A binding site that mixes acidic, basic and nonpolar side chains poses a chemical problem: a partner must cover the greasy patches without burying any charge unpaired. The site studied here, formed by helices with adjoining strand and loop residues, belonged to the bacterial anaerobic ribonucleoside-triphosphate reductase-activating protein, and the binder was an antibody Fv. All structures and binding effects described were computed by a predictive model, not measured at the bench.

Target sequence: MSHNMIADYKRFLMTDGEGIRCSLYVSGCPFHCEQCYNASIWDFQAGHPYNEKLEAQIMDDLAQSFVQGITFLGGEPLLNTGVLLPLARRIRERFGHTKDIWCWTGYTWEELMRDGESADKMELLREIDILVDGRYLKDQHDSLLQFRGSRNQRIIDVPASLERGEVVIWSKLHDQERFIPEIYGHERAAGEGDAS

Starting Fv: VH: EVQLVESGGGLVQPGGSLRLSCATSGFTFSEYWMSWVRQAPGKGLVWIGEVSPGGSITNYTPSLKDQFTISRDNAKNTLYLQMNSLRAEDTAVYYCTRETIETSGIYLGYIDYWGQGTLVTVSS VL: DIQMTQSPSSLSASVGDRVTITCRASQDIYLFLNWYQQKPGKAPKLLIYYASKLQSGVPSRFSGSGSGTDFTFTISSLQPEDIATYYCQQGYSLPMTFGQGTKLEIK

Computed backbone of the complex, before any changes:
Amino acid sequence: MSHNMIADYKRFLMTDGEGIRCSLYVSGCPFHCEQCYNASIWDFQAGHPYNEKLEAQIMDDLAQSFVQGITFLGGEPLLNTGVLLPLARRIRERFGHTKDIWCWTGYTWEELMRDGESADKMELLREIDILVDGRYLKDQHDSLLQFRGSRNQRIIDVPASLERGEVVIWSKLHDQERFIPEIYGHERAAGEGDAS
Amino acid sequence: EVQLVESGGGLVQPGGSLRLSCATSGFTFSEYWMSWVRQAPGKGLVWIGEVSPGGSITNYTPSLKDQFTISRDNAKNTLYLQMNSLRAEDTAVYYCTRETIETSGIYLGYIDYWGQGTLVTVSS
Amino acid sequence: DIQMTQSPSSLSASVGDRVTITCRASQDIYLFLNWYQQKPGKAPKLLIYYASKLQSGVPSRFSGSGSGTDFTFTISSLQPEDIATYYCQQGYSLPMTFGQGTKLEIK
Repeated sequence: MSHNMIADYKRFLMTDGEGIRCSLYVSGCPFHCEQCYNASIWDFQAGHPYNEKLEAQIMDDLAQSFVQGITFLGGEPLLNTGVLLPLARRIRERFGHTKDIWCWTGYTWEELMRDGESADKMELLREIDILVDGRYLKDQHDSLLQFRGSRNQRIIDVPASLERGEVVIWSKLHDQERFIPEIYGHERAAGEGDAS
Repeated sequence: EVQLVESGGGLVQPGGSLRLSCATSGFTFSEYWMSWVRQAPGKGLVWIGEVSPGGSITNYTPSLKDQFTISRDNAKNTLYLQMNSLRAEDTAVYYCTRETIETSGIYLGYIDYWGQGTLVTVSS
Repeated sequence: DIQMTQSPSSLSASVGDRVTITCRASQDIYLFLNWYQQKPGKAPKLLIYYASKLQSGVPSRFSGSGSGTDFTFTISSLQPEDIATYYCQQGYSLPMTFGQGTKLEIK
């Protein structure tokens, strides 16, 4: 599979996790969920190559004081560790934990903890602060959910979960009691424009 | 209208220093990568280096990095090139350049506007 | 550093001719190849970016193609005002580098 292909990079979004974020959309997804929002980028060879210049742009955007962090999403981030693991480590080197890292994955936490998963997935997971796990399931679609498309998906506090040896749900989640936030979305933001 | 206006060129002795400025207008300066490119008389184009929109990243052609420093002042919409230990081979027209940022951020690494250039002559 | 080699170094053509200039990169640069026009005594001007995309305001007689290591710049019907030196430039890897230039003259 290709580890170097990027479907898109969107600056300064508020829809792909908490706060203002840099969103890096990788190419390639093996799950092919029914009605997947990102079906056009399932091909691991789709998109554009990741290069030094794109990384420099990401690092400069993250340095802005109003940016909370970066989100890895698009296809399957945990199958793009060749790009994302070095990037996550450079983010930690430069910013420590003053910038957070969110990641969407079609894997479940339980699948990731099983014997036989590759070590590189666990290395990337250890750099992530918040993991949105689970495949999109049409039967469980709910447009009112915070930052996810179907009820089976969880927003996981990764450091807390690794420390305790069990899933710890993100402490700021408040949509499970049917409180309707003013703004909610699990799709790519309509930004200043698409890549041409 | 996008404008990039270089200044500070002139005659300088070998071993000397010179600081070039580029005053910009007609665009939101802080949103763009800015760079310097030089061209010796009758020769081709040589990329010197660049500075990121936020100012936190600078990159240089490796052979030039010890001699040149690029900086920017986003409050004054101005790009700078500090040149030190100048030699005769540094004689060139120095161009202030703007690199485009696409909204999606994928199409990077090209120069969409060039200034008129300022001549630096290094001679005894 | 990625070396960019243009061919030919110079050429002469008549008004109305189809002109082709090639650019070869020393390694894969995907589509990160740009073309500039520099008229005598002037600063360069961007014509083509990302291998084939035409910059706003550039006449449609100019085009670009190619990917990977081999790229082509074409003027479909040469005009007198196209007398210039043309440069390719890669933006894939740092440092960004230019080809040596192709000087175009009218016969």

Numbering ran sequentially along each chain. Antibody residues are marked HC (heavy chain) or LC (light chain); unmarked residues are the target's.

The first candidate combined HC S104D, HC Y107F and LC Y30N. In CDR-H3, HC Ser104 had grazed Asp8, Tyr9 and Lys10, and HC Tyr107 had brushed His48; LC Tyr30 lay on Pro49. It was predicted to bind more weakly than the starting Fv. HC Phe107 reached Asp8, Tyr9 and Leu54, but the pose shifted, and lost contacts with Arg94 and Lys53 may have outweighed this.

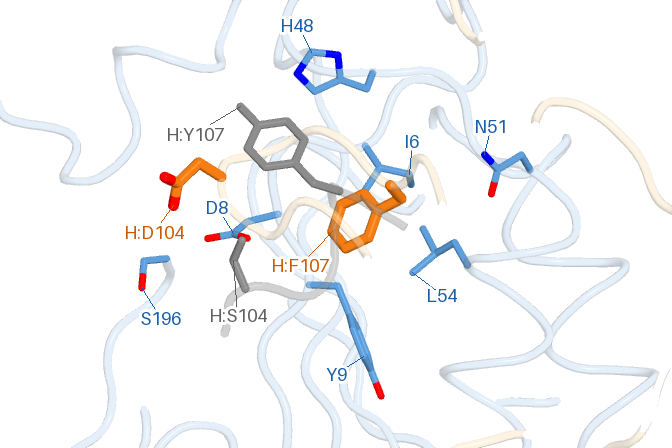
HC Y107F and S104D near Asp8, Tyr9 and Leu54, with old side chains gray, new ones orange and target residues blue. These views use one predicted model apiece and draw its polar contacts as dashes; the text goes by what most predictions agree on, which may be fewer bonds.

The next carried HC S52L, HC S104N and LC Y30D, altering two of those positions and a CDR-H2 serine hydrogen-bonded to Asp60. A large loss was predicted. HC Leu52 rested against Ala56 and Asp60 but had no hydroxyl to offer the carboxylate, a plausible cost.

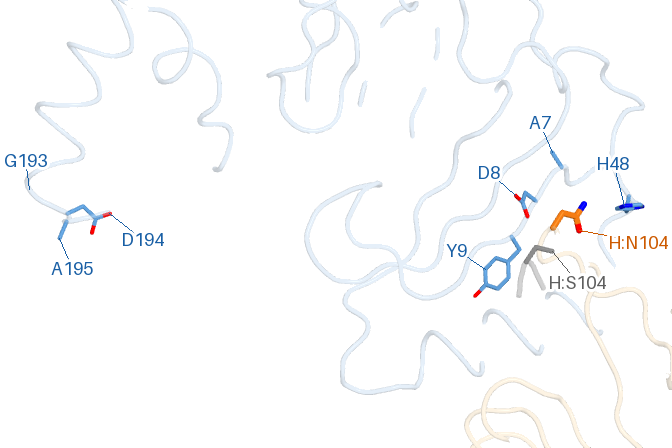
HC S104N near Ala7, Asp8, Tyr9 and His48.

HC W33Y, HC S52D and LC Y92F followed. Besides the serine, they replaced a tryptophan that covered Lys53 and Ala56 and hydrogen-bonded to Gln57, and a tyrosine on Pro49 and Asn51. The candidate was expected to be a far weaker binder. No reliable pose emerged, although an aspartate facing Asp60 would presumably be repelled.

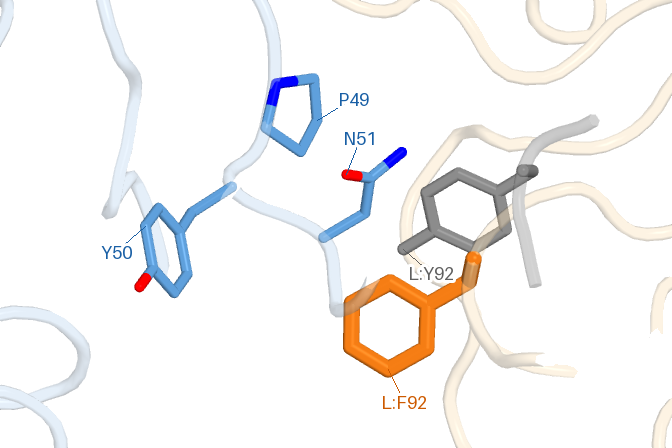
LC Y92F near Pro49, Tyr50 and Asn51.

HC S104D and HC Y107F then returned with HC G55R, at a glycine that skimmed Asp60. This candidate was predicted to bind more tightly and became the parent sequence. HC Phe107 nestled among Tyr9, Lys53, Leu54 and Gln57, its backbone bonding to Asn51, while HC Arg55 and HC Asp104 made little contact. The largely nonpolar patch probably suited the ring, but the first candidate showed that phenylalanine alone guaranteed nothing.

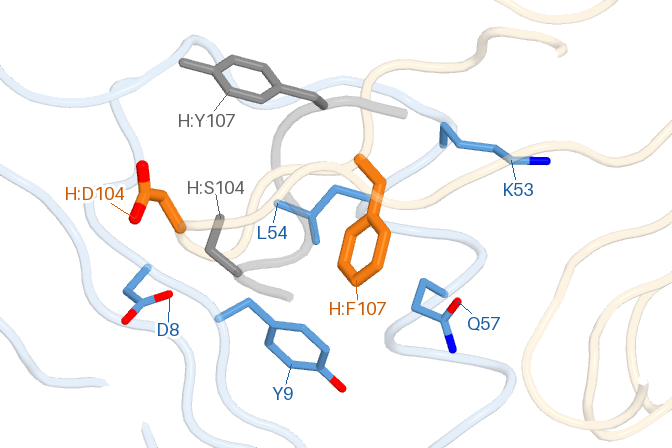
HC Y107F and S104D near Tyr9, Lys53, Leu54 and Gln57, with the old binder overlaid on the new pose.

HC F107D altered that ring, alongside HC P53N, at the fringe of Gln57 and Asp60, and LC S93G, at a serine hydrogen-bonded to Glu52. The predicted loss was large. The model found no dependable pose; burying a carboxylate beside Leu54 was one likely penalty.

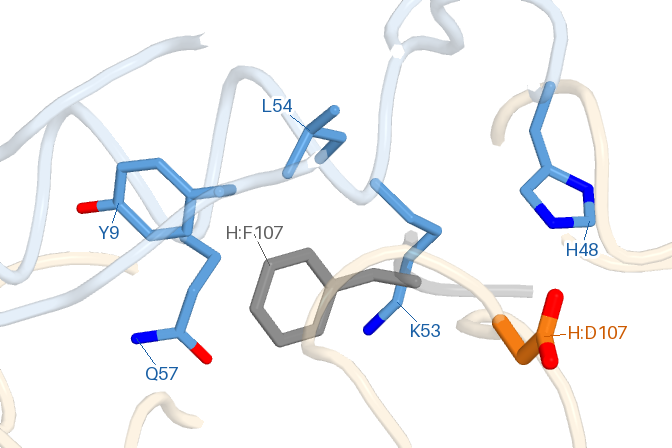
HC F107D near Tyr9, Lys53, Leu54 and Gln57.

Another candidate enlarged the ring through HC F107W, adding HC D104E near Asp8 and LC Y92N at a tyrosine touching Asn51 and Glu52. Predicted binding was essentially unchanged, and the parent sequence was kept. HC Trp107 lay against Tyr9, Arg11, Leu54 and Gln57, suggesting room for a larger aromatic.

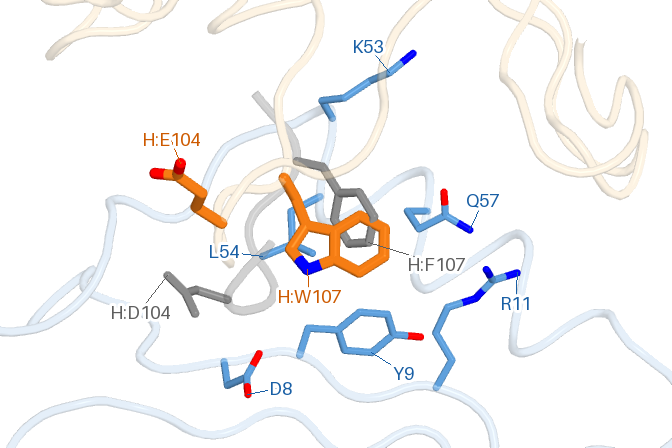
HC F107W and D104E near Asp8, Tyr9, Arg11 and Leu54.

HC E99G, LC F32N and LC Y50D replaced, respectively, a salt bridge partner of Lys53, a ring on Pro49 and Asn51, and a tyrosine bonded to His48. This candidate was predicted to bind much more weakly. The pose moved, and hydrogen bonds to Gln57 and Asp60 disappeared along with the salt bridge, so the damage seemed to spread beyond the changed positions.

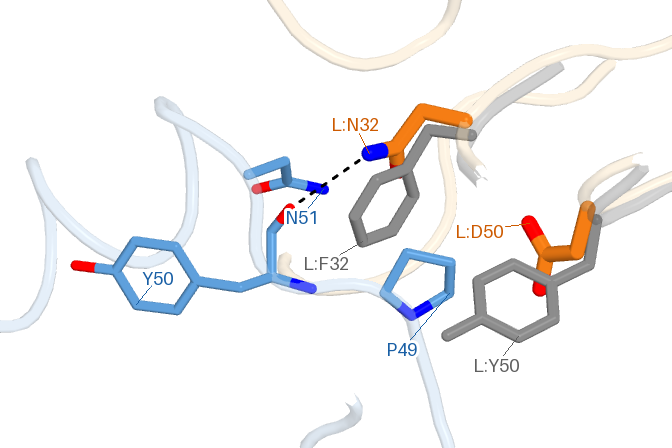
LC F32N and Y50D near Pro49, Tyr50 and Asn51, with the old binder overlaid on the new pose.

HC S52Q, HC G54R and HC G109Y enlarged two small residues hydrogen-bonded to Asp60 and a glycine close to Lys53. A much weaker binder was expected. No trustworthy pose was obtained, perhaps because the bulk kept CDR-H2 from approaching Asp60.

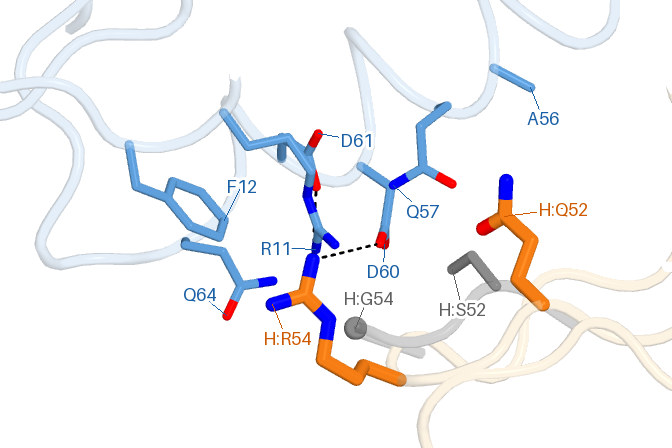
HC G54R and S52Q near Ala56, Gln57, Asp60 and Asp61.

HC D104S restored the serine near Asp8, together with LC G91V and LC S93T, at residues bonded to Asn51 and Glu52 respectively. Neither gain nor loss was predicted. HC Ser104 formed a backbone bond with Tyr9, possibly offsetting bonds lost to Glu52 and Arg94.

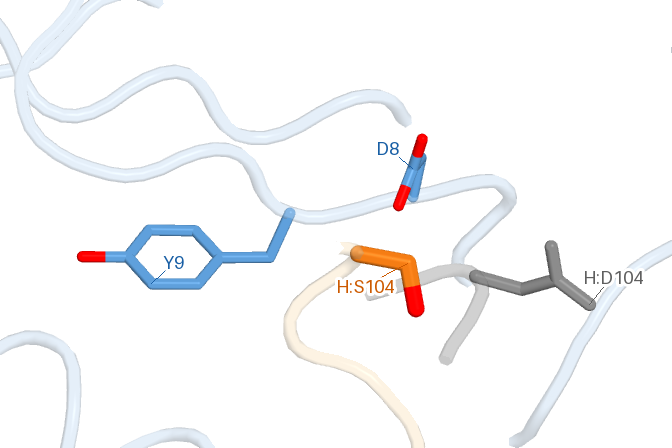
HC D104S near Asp8 and Tyr9.

Next came HC I106M, at an isoleucine on His48; LC G91A, at the glycine bonded to Asn51; and LC P95T, which lay clear of the target. The result was a predicted gain, and all three entered the parent sequence. HC Met106 stayed on His48 and LC Ala91 lost the Asn51 bond, while HC Ile101 reached Gln57 and LC Leu94 reached Lys53. The changed residues' own contacts did not explain the improvement.

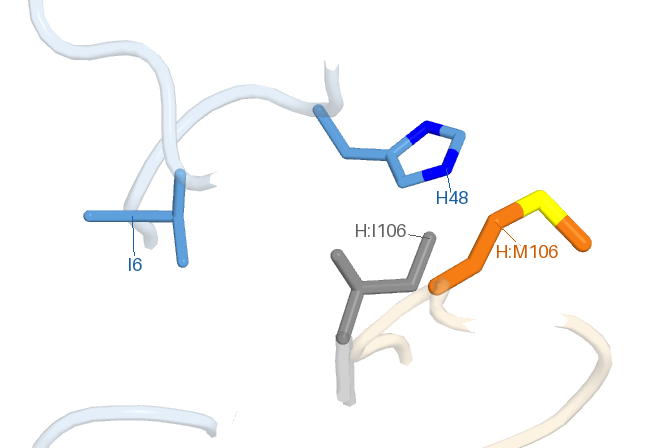
HC I106M near Ile6 and His48.

LC Y50S, Y92L and L94A trimmed side chains that had touched, in order, His48, Asn51, and both Glu52 and Lys53. The candidate was predicted to bind far more weakly. LC Ser50 left the target, LC Leu92 moved to Pro49, and LC Ala94 kept only Glu52. Heavy-chain contacts with Asp60 also thinned, suggesting that the whole interface had loosened.

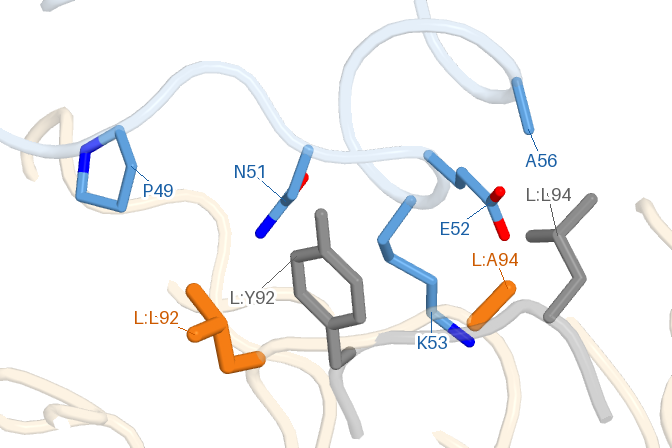
LC L94A and Y92L near Pro49, Asn51, Glu52 and Lys53.

LC L94W and LC Y92V revisited two of those positions, with HC L108I at the edge of Asn51. This was expected to be a weaker binder. LC Trp94 hydrogen-bonded to Glu52 but no longer covered Lys53, and LC Val92 scarcely reached Asn51; the lost packing may have mattered more than the added bond.

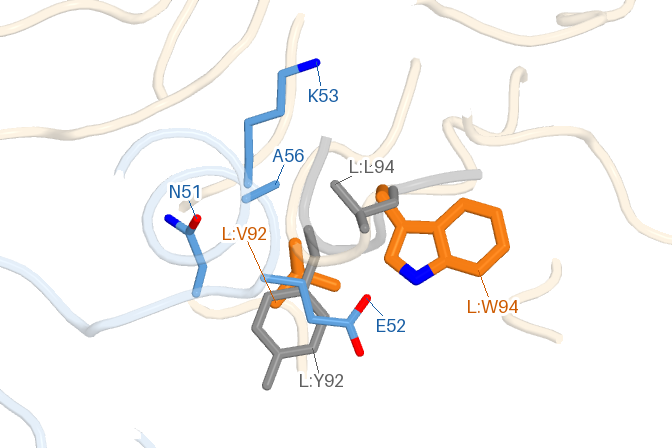
LC L94W and Y92V near Asn51, Glu52 and Lys53.

HC S56Y replaced a serine bonded to Asp60 through both backbone and side chain, while LC Y30N and F32G removed two rings from Pro49. The candidate was expected to be a stronger binder and became the parent sequence. HC Tyr56 kept the backbone bond and lay on Ala63, and new backbone bonds joined HC Arg55 to Asp60 and HC Met106 to Asn51. Both light-chain positions lost contact, and LC Tyr50 lost its His48 bond. A closer heavy-chain fit probably compensated, though no single change could be credited.

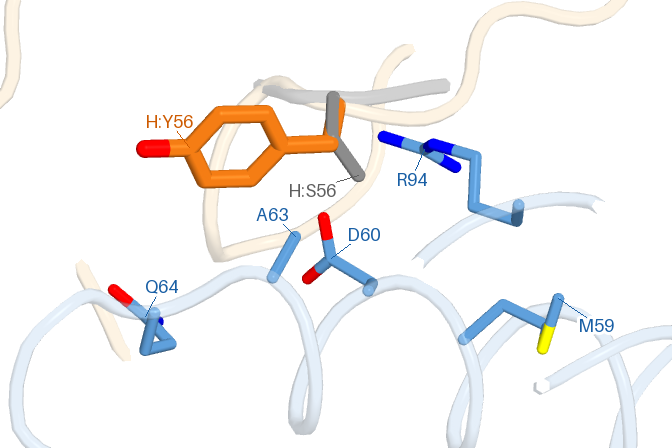
HC S56Y near Met59, Asp60, Ala63 and Arg94.

HC W33E, S52N and M106H exchanged the tryptophan over Lys53 and Ala56, the serine bonded to Asp60, and the methionine on His48. A large predicted loss followed. HC Glu33 formed a salt bridge with Lys53 and HC His106 bonded to His48, but these apparently could not make up for the ring's packing and the bonds lost to Asn51, Gln57 and Asp60.

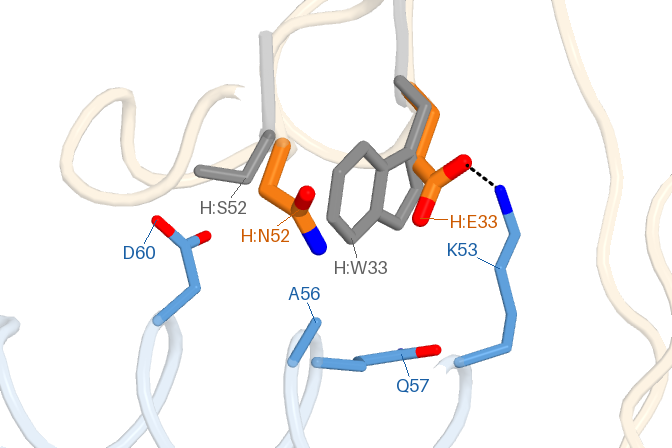
HC W33E and S52N near Lys53, Ala56, Gln57 and Asp60.

HC P53E and HC D104G changed peripheral residues near Arg11 and Asp8 respectively, and LC L94I changed the leucine on Glu52 and Lys53. Weaker binding was predicted. LC Ile94 preserved that packing and HC Gly104 bonded to His48. HC Glu53 paired with Arg11 but sat close to Asp60 and Asp61, where repulsion probably outweighed the salt bridge.

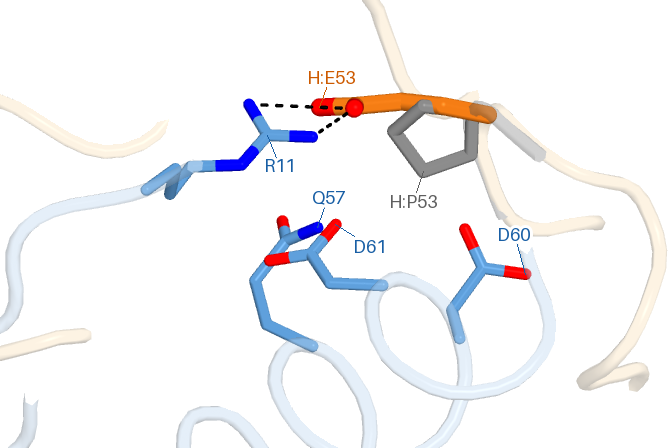
HC P53E near Arg11, Asp60 and Asp61.

HC L108I, LC K53S and LC A91S altered a leucine that grazed Asn51 and two residues without lasting target contact. The candidate was predicted to bind about as tightly as the parent sequence, which was retained. All three positions stayed marginal, consistent with that indifference.

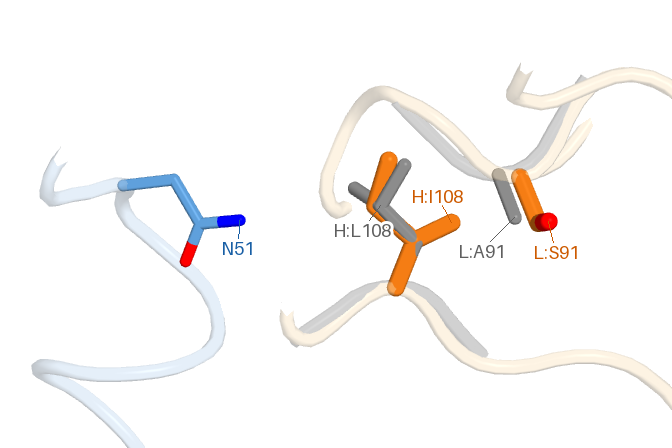
HC L108I and LC A91S near Asn51.

The best design therefore carried HC G55R, S56Y, S104D, I106M and Y107F with LC Y30N, F32G, G91A and P95T. It was predicted to bind far more tightly than the starting Fv, through a confidently modelled interface.

Final Fv: VH: EVQLVESGGGLVQPGGSLRLSCATSGFTFSEYWMSWVRQAPGKGLVWIGEVSPGRYITNYTPSLKDQFTISRDNAKNTLYLQMNSLRAEDTAVYYCTRETIETDGMFLGYIDYWGQGTLVTVSS VL: DIQMTQSPSSLSASVGDRVTITCRASQDINLGLNWYQQKPGKAPKLLIYYASKLQSGVPSRFSGSGSGTDFTFTISSLQPEDIATYYCQQAYSLTMTFGQGTKLEIK

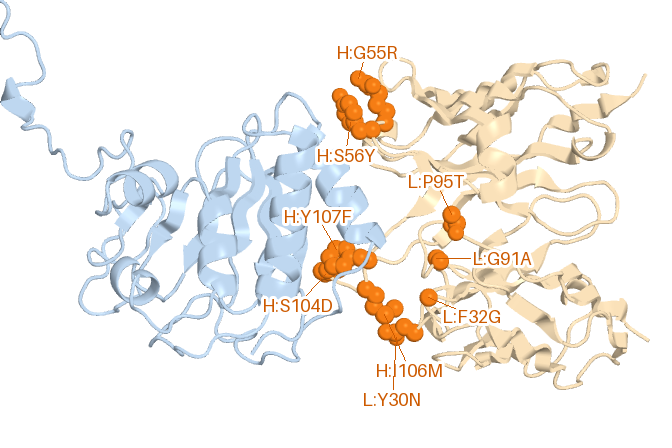
The whole final complex, with the target pale blue, the binder pale orange and side chains differing from the start as orange spheres.

The predictions favored a binder built around Lys53 and Asp60, although every change was judged in combination with others. Lys53 was best served by salt bridges from HC Glu50 and HC Glu99, with nonpolar cover from HC Trp33, HC Ile101 and LC Leu94. Asp60 called for hydrogen bond donors: the backbone of HC positions 54 to 56 and the small hydroxyl of HC Ser52, whose every replacement accompanied a large predicted loss. An aromatic ring at HC 107 suited Tyr9 and Leu54, while HC Met106 covered His48 and HC Tyr56 covered Ala63. The two CDR-L1 rings on Pro49 appeared dispensable. The predictions argued against acids near Asp60 and Asp61, charge in the Leu54 patch, bulk at HC 52 and 54, and trading established packing for an extra polar bond.